A phenylalanine on one of the target's helices is touched by both helices of the starting binder, amid a largely hydrophobic site with charged edges. The target is an RNase III domain-containing protein from Leptolyngbyaceae cyanobacterium SM2_5_2, possibly just one domain of it, and the binder is a 76-residue minibinder. All structures and binding outcomes here come from computation rather than measurement.

Target sequence: MPTIMIKLEEAKHAIAFPDFHSDELLKIALTDPCTINESGLPHSQQVTLNRDYCRLAFLGDMLIDAILADFLYGIRHELTYEDFDDYRQNLVDRTSLADFAIALGLPEVSSSWNRKNRKPLEDKPDVWGEMFEAVVGVLFLDADRNFWQGR

Starting binder: DDDDDDDDERRRRRRRRLKLEKAILLIKAKALKALIERIDESGDDSEETRQEKQDYEDELAEIEKELAELEEALKQ

Here is the predicted structure of the unmutated complex.
């Protein structure tokens, strides 16, 4: 029986002694809460992994909003704040984010993906949309956008 | 063997950066499609609005070309 479980030692190292390596962060971002809850890991480790996943998704969500705002400002100065907010809501809704995740190939490399047996996850665009946000968070940190260095 | 490990790390880092660029372009393309849709829904066919729509379509076509180039680069 194949297992899609998170490697325990890698997860404990990434969380308890934060050594932010992009490949380690990417493994976290590709392991959604449903997969963590089914993992069989001790509860304390599941809590920590869920926390780290949600923090990456929060970062990605803010970055996606910034990318959109920057782009819309640059191409149309006449748009009101209400217009920006309307476009933002239509562009970062759960189905759009899930479409981006699919276009990026995330389901096929995620720990939650089982090409044969995970149809319920495929019917839940919230899972893929949040994963897109978490992955964007990791990819941005990898690219040294330097939010944490304050410059 | 150390050179092989360094080459693998450089390849993975390049791939992550290409994936980030792709994510950004997908967001921008969706934004352009939304602007075009808003024009189509307005029913405004003035010359100014037609030119605005054409400008968005031209930029979207450029992004789609860049996305195709990124897909080719990701095969490496």
């Amino acid at each position: 029986m194949p297992t899609i479980m998170i490697k325990l030692e890698e997860a404990k190292h990434a969380i308890a002694f934060p050594d932010f390596h992009s490949d380690e962060l990417l493994k976290i971002a590709l392991t959604d809460p449903c997969t963590i809850n089914e993992s069989g890991l001790p509860h304390s480790q599941q809590v920590t992994l869920n926390r780290d996943y949600c923090r990456l998704a929060f970062l990605g969500d803010m970055l996606i909003d910034a990318i959109l705002a920057d782009f819309l400002y640059g191409i149309r100065h006449e748009l009101t704040y209400e217009d920006f907010d309307d476009y933002r809501q239509n562009l970062v809704d759960r189905t759009s984010l899930a479409d981006f995740a699919i276009a990026l190939g995330l389901p096929e490399v995620s720990s939650s993906w089982n090409r044969k047996n995970r149809k319920p996850l495929e019917d839940k665009p919230d899972v893929w949309g949040e994963m897109f946000e978490a992955v964007v968070g990791v990819l941005f940190l990898d690219a040294d956008r330097n939010f944490w260095q304050g410059r | 063997d150390d050179d092989d490990d360094d080459d693998d790390e450089r390849r993975r880092r390049r791939r992550r950066r290409l994936k980030l660029e792709k994510a950004i372009l997908l967001i921008k393309a969706k934004a352009l499609k939304a602007l075009i849709e808003r024009i189509d829904e307005s029913g405004d066919d003035s010359e100014e609005t037609r030119q605005e729509k054409q400008d968005y379509e031209d930029e979207l076509a450029e992004i789609e070309k860049e996305l195709a180039e990124l897909e080719e680069a990701l095969k490496q």

The phenylalanine is target Phe71. The binder's first helix runs from target Asp23 and Asp142, across Leu139, Phe132 and Phe100, to Phe71 and Tyr87. Every mutation below is in the binder, and each candidate is built on and compared with the best design so far.

Problem: What does Lys19His/Ala31Leu do to the starting design?

Solution: The pair is predicted to diminish binding sharply. Binder Lys19 packs on target Leu104 and hydrogen-bonds to its backbone; histidine gives up both and touches target Leu139. Ala31 touches only target Phe71, whereas leucine also reaches Leu68, Leu72, Tyr87 and Leu91. The extra contacts may reflect crowding, though either mutation could be responsible.

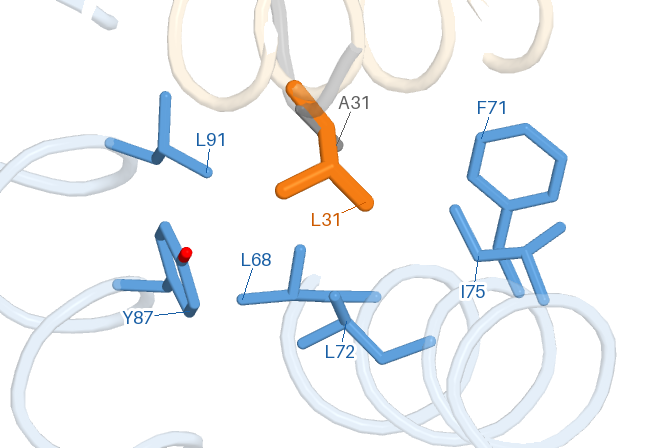
Ala31Leu near target Phe71, Leu72 and Leu91, with the old side chain gray, the new one orange and target residues blue. The close-ups each come from a single predicted structure, whose polar contacts are dashed; the discussion ignores those that don't recur across predictions.

Problem: How does Ala23Leu/Leu26Val fare?

Solution: This candidate is far less likely to bind, by the model, which cannot place it reliably. Binder Ala23 originally rests on target Phe132, and binder Leu26 on target Phe100 and Ala103. Enlarging one side chain while shortening the other plausibly spoils a close fit.

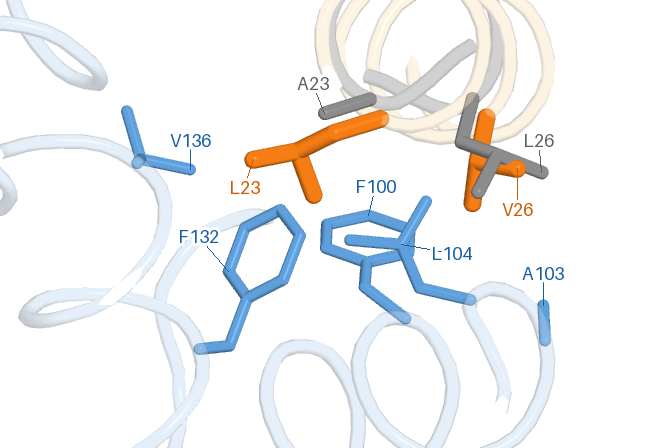
Ala23Leu/Leu26Val laid onto the earlier pose, beside target Phe100, Ala103 and Phe132.

Problem: What happens with Glu9Lys/Ala31Leu?

Solution: The modelled interface deteriorates badly. Lysine removes the like-charge pairing of binder Glu9 with target Asp23 but finds no lasting partner. Leu31 again extends beyond target Phe71, to Leu72 and Leu91. Two large losses now share this leucine, suggesting limited room at position 31. The starting design remains the best so far.

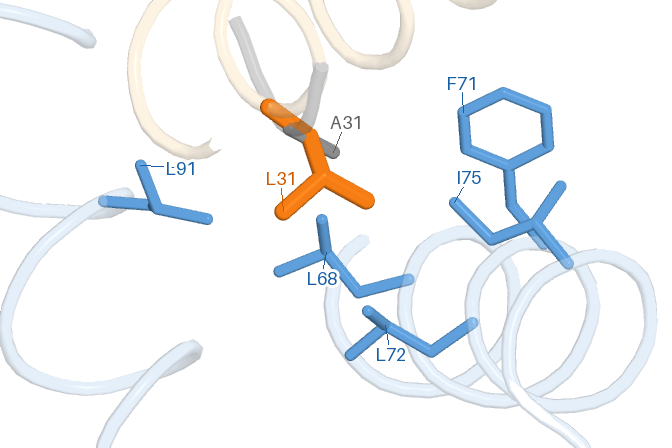
Ala31Leu among target Phe71, Leu72 and Leu91.

Problem: What is the effect of Lys19Leu/Arg38Glu?

Solution: It is expected to enhance affinity. Binder Leu19 lacks the lysine's backbone hydrogen bond but packs against both target Leu104 and Leu139, a natural match for a nonpolar side chain. At position 38, the salt bridge switches from target Asp83 to Arg76, while a hydrogen bond to Tyr87 persists. Either change could account for the gain, and both are carried forward.

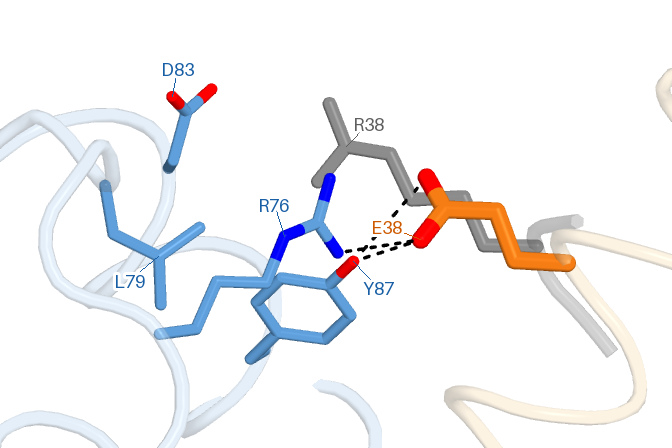
Arg38Glu with target Arg76, Asp83 and Tyr87.

Problem: Where does Lys30Tyr/Ala31Gln lead?

Solution: The result is expected to be a much weaker binder, with no dependable bound structure. In the best design so far, binder Lys30 lies along target Leu91 and Phe100 and hydrogen-bonds to Ser96, while Ala31 meets Phe71. Glutamine brings bulk and polarity into hydrophobic surroundings, which fits the idea that position 31 is cramped, but the tyrosine may also contribute.

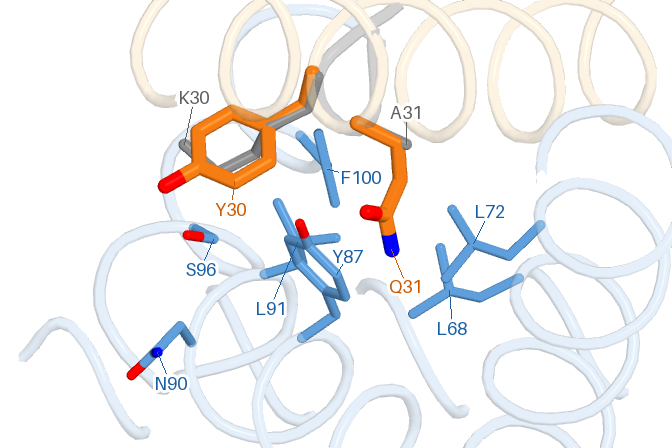
Lys30Tyr/Ala31Gln overlaid on the earlier pose, near target Leu91, Ser96 and Phe100.

Problem: How does the model respond to Arg16Asn/Glu59Leu?

Solution: Predicted binding is about the same, and the pair is not kept. Binder Arg16 forms salt bridges with target Asp23 and Asp142; asparagine loses them but hydrogen-bonds to Asp142 and still packs on Leu139. On the second helix, Leu59 touches target Phe71 as glutamate does. Those salt bridges appear dispensable, unless the leucine offsets their loss.

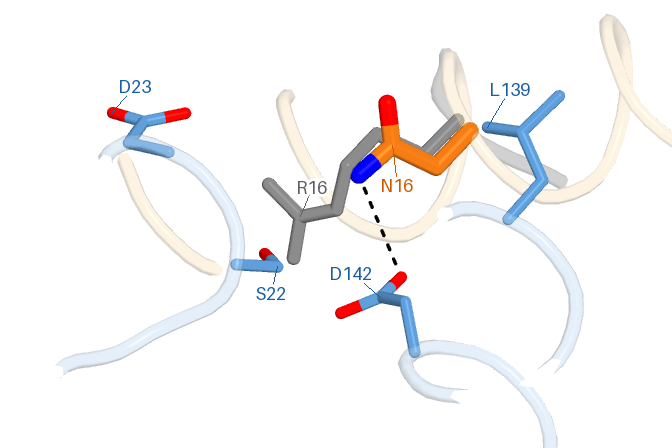
Arg16Asn facing target Asp23, Leu139 and Asp142.

Problem: And what of Arg16Asn/Leu20Glu?

Solution: This combination is expected to reduce affinity. Binder Asn16 makes the same contacts as in the previous candidate, so suspicion falls on position 20. Glutamate retains the leucine's contact with target Leu139 and adds Phe147, but a charge against these nonpolar side chains probably costs more than the packing returns.

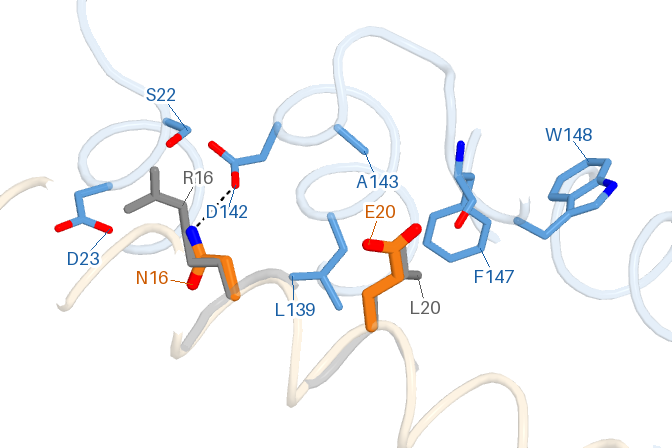
Arg16Asn/Leu20Glu beside target Leu139, Asp142 and Phe147.

Problem: What follows from Ile27Gly/Lys28Ser/Glu52Asp?

Solution: Binding is predicted to diminish greatly, and no convincing complex emerges. Binder Ile27 normally nestles among target Ile64, Ile67, Phe100 and Phe132. Glycine would empty that pocket and could loosen the helix, making it the likeliest cause. However, serine also shortens a side chain resting on target Phe71, and aspartate keeps a negative charge at position 52, previously near target Glu78.

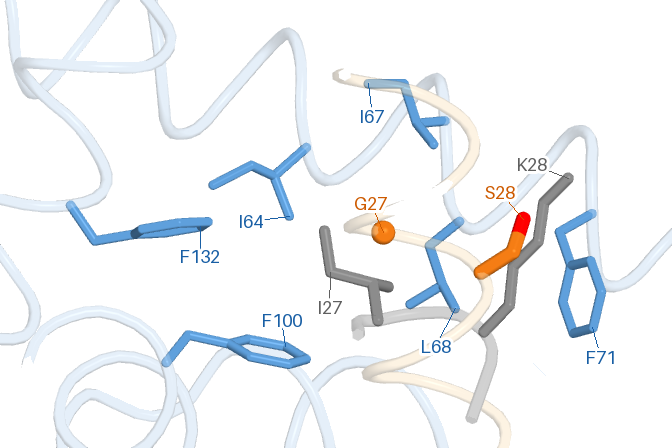
Ile27Gly/Lys28Ser with target Ile64, Ile67, Phe71, Phe100 and Phe132.

Problem: What does Ile24Val/Leu26Ala do to the interface?

Solution: The modelled interface deteriorates markedly. Binder Val24 preserves the isoleucine's contact with target Ile67, but Ala26 holds only Phe100 and no longer reaches Ala103. The binder shifts, and its Arg12 and Arg16 lose their salt bridges to target Asp23. These larger hydrophobic side chains may be needed to seat the helix.

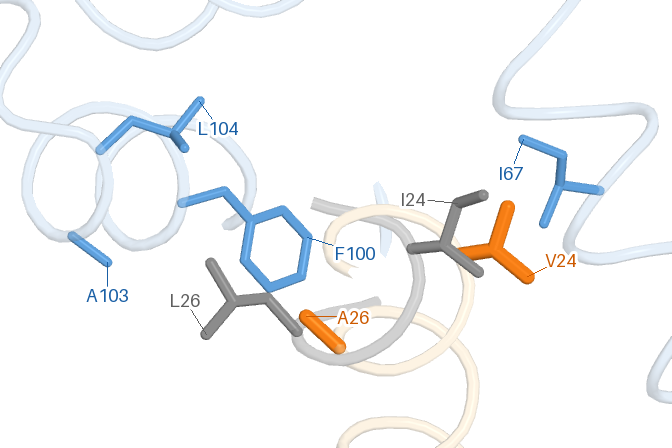
Ile24Val/Leu26Ala against target Ile67, Phe100 and Ala103.

Problem: How does Lys30Tyr/Glu38Trp compare?

Solution: By the model, it is less likely to bind. Binder Tyr30 reproduces the lysine's contacts with target Leu91, Ser96 and Phe100. Trp38 gives up the glutamate's bonds to target Arg76 and Tyr87 and merely grazes Asp83, which may explain the decline. Because tyrosine can be accommodated here, Gln31 looks the likelier cause of the larger loss with Lys30Tyr/Ala31Gln.

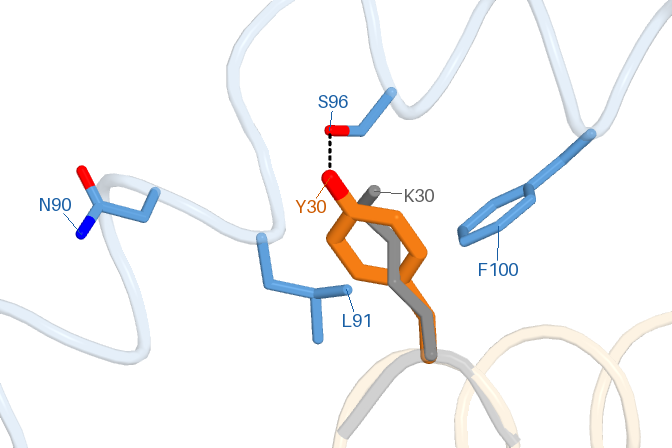
Lys30Tyr alongside target Leu91, Ser96 and Phe100.

Problem: What comes of Ala23Glu/Leu35Ile?

Solution: A steep reduction in affinity is expected. Binder Ile35 touches target Arg76 and Tyr87, just as leucine does. Glu23, however, puts a longer, charged side chain against target Phe132 and Leu104. Nearby, binder Leu26 loses target Ala103 and binder Ile27 loses Phe132, as though the helix were being pushed away. The salt bridge from binder Glu38 also disappears.

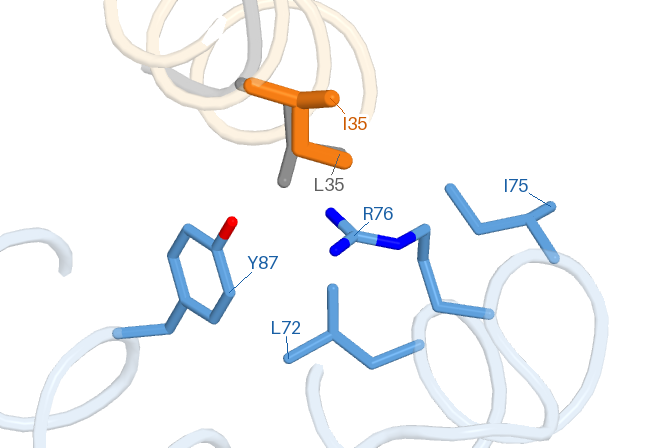
Leu35Ile next to target Arg76 and Tyr87.

Problem: What does the model make of Ile27Asn/Glu38Ser/Tyr56Trp?

Solution: It predicts a far weaker binder and settles on no trustworthy pose. Asparagine offers a polar amide to the hydrophobic pocket that binder Ile27 fills. Serine is probably too short to replace the glutamate's bonds to target Arg76 and Tyr87, and binder Tyr56 only brushes target Ile75 and Arg76 to begin with. Position 27 is again a suspect, though not isolated.

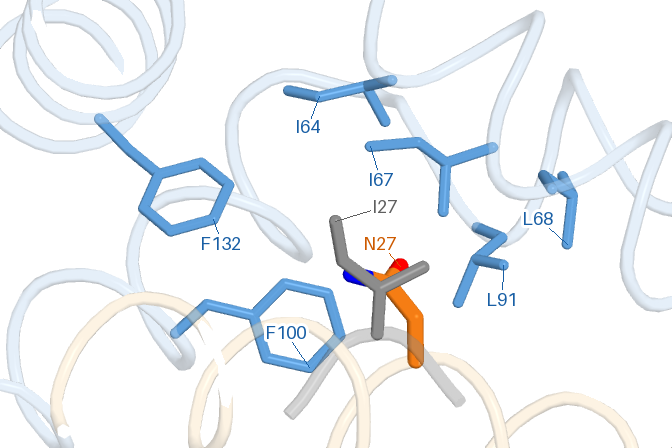
Ile27Asn surrounded by target Ile64, Ile67, Phe100 and Phe132.

Problem: What changes with Glu9Arg/Lys28Glu/Glu59Arg?

Solution: Expected affinity hardly moves, so these charge reversals are left behind. Binder Arg9 escapes the like-charge pairing with target Asp23 but scarcely reaches Asp19, with which binder Arg13 and Arg16 now form salt bridges. Glu28 packs on target Phe71 as lysine does, while Arg59 largely lets go of it. These positions seem tolerant of either charge, although opposing effects could cancel.

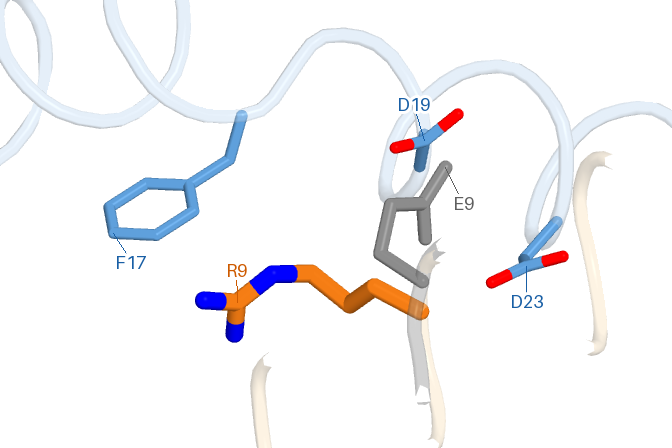
Glu9Arg near target Phe17, Asp19 and Asp23.

Problem: How does Leu20Pro/Lys28Arg turn out?

Solution: The candidate is much less likely to bind, according to the model. Binder Pro20 still touches target Leu139, and Arg28 keeps Phe71 while gaining a salt bridge to Asp70. Yet the pose moves, and the binder's salt bridges to target Asp23 break. Proline lacks the backbone hydrogen that a helix relies on, so distortion of the first helix is a reasonable explanation.

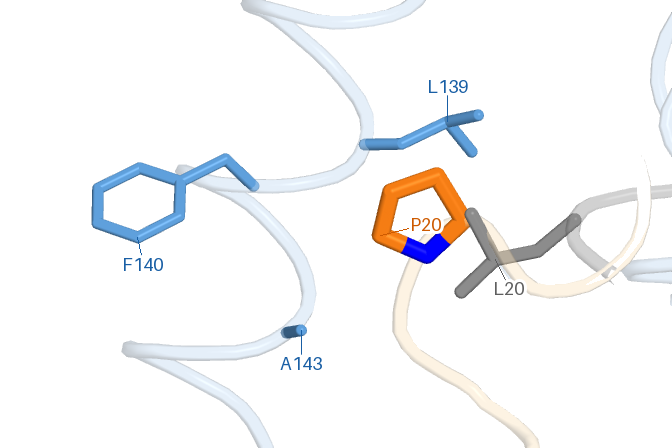
Leu20Pro by target Leu139, Phe140 and Ala143.

Problem: What is the outcome of Asp1Ser/Lys28His/Leu35Phe?

Solution: The trio is predicted to boost binding, and all three mutations are carried forward. Binder position 1 has no stable target contact either way, and His28 takes over the lysine's contact with target Phe71. Phe35 keeps target Arg76 and Tyr87 and adds Leu72 and Ile75, so fuller hydrophobic packing is a plausible, unproven source of the gain. Binder Arg13 and Arg16 also pair with target Asp19. Binder Glu38 loses its salt bridge to Arg76, which therefore seems nonessential.

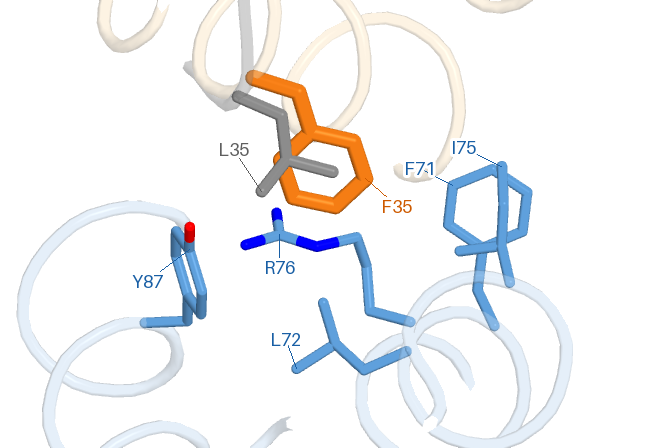
Leu35Phe amid target Leu72, Ile75, Arg76 and Tyr87.

Problem: What results from Ala23Leu/Leu26Tyr/Glu38Asp?

Solution: The modelled interface deteriorates severely. Binder Leu23 reaches past target Phe132 to Ile67 and Val136, while Tyr26 retains Phe100 but loses Ala103. Asp38 still hydrogen-bonds to target Tyr87 but no longer packs on it. The binder shifts, and its Arg12 and Arg13 lose salt bridges. As with earlier replacements of Ala23, extra bulk may keep the helix from seating.

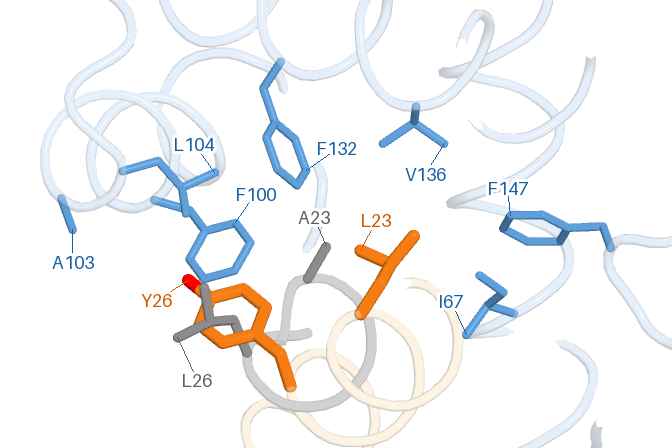
Ala23Leu/Leu26Tyr with target Ile67, Phe100, Phe132 and Val136.

The best design overall carries Asp1Ser/Lys19Leu/Lys28His/Leu35Phe/Arg38Glu. It is expected to be a much stronger binder than the starting design, and its interface is predicted with confidence.

Final binder: SDDDDDDDERRRRRRRRLLLEKAILLIHAKALKAFIEEIDESGDDSEETRQEKQDYEDELAEIEKELAELEEALKQ

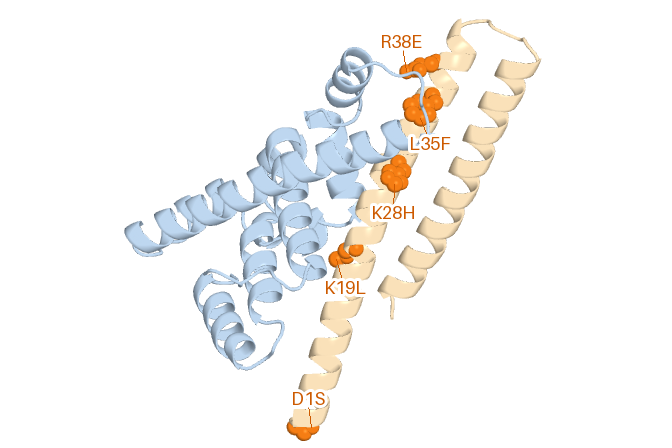
The final complex, with the target pale blue, the binder pale orange and side chains that differ from the start as orange spheres.

For this target, the predictions favor an unbroken helix with a closely fitted hydrophobic face, although every lesson is inferred from grouped mutations. At its center, binder Ile27 fills the pocket formed by target Ile64, Ile67, Leu68 and Phe100, flanked by binder Ile24 on target Ile67 and binder Leu26 on target Phe100 and Ala103. Binder positions 23 and 31, facing target Phe132 and Phe71, do best as alanine.

Toward the ends, the model favors leucines at binder positions 19 and 20 over target Leu104 and Leu139, phenylalanine at 35 against target Leu72, Ile75 and Tyr87, and glutamate at 38 hydrogen-bonded to Tyr87. Binder Lys30 supplies packing and a hydrogen bond to target Ser96. Binder arginines complement target Asp19, Asp23 and Asp142, but positions 9, 16, 28 and 59 appear to allow some variety.

The changes to avoid, by these predictions, are bulk at binder positions 23 and 31, glycine or a polar side chain at 27, smaller residues or tyrosine at 26, and glutamate or proline at 20. Additional contacts alone do not signal a better modelled fit.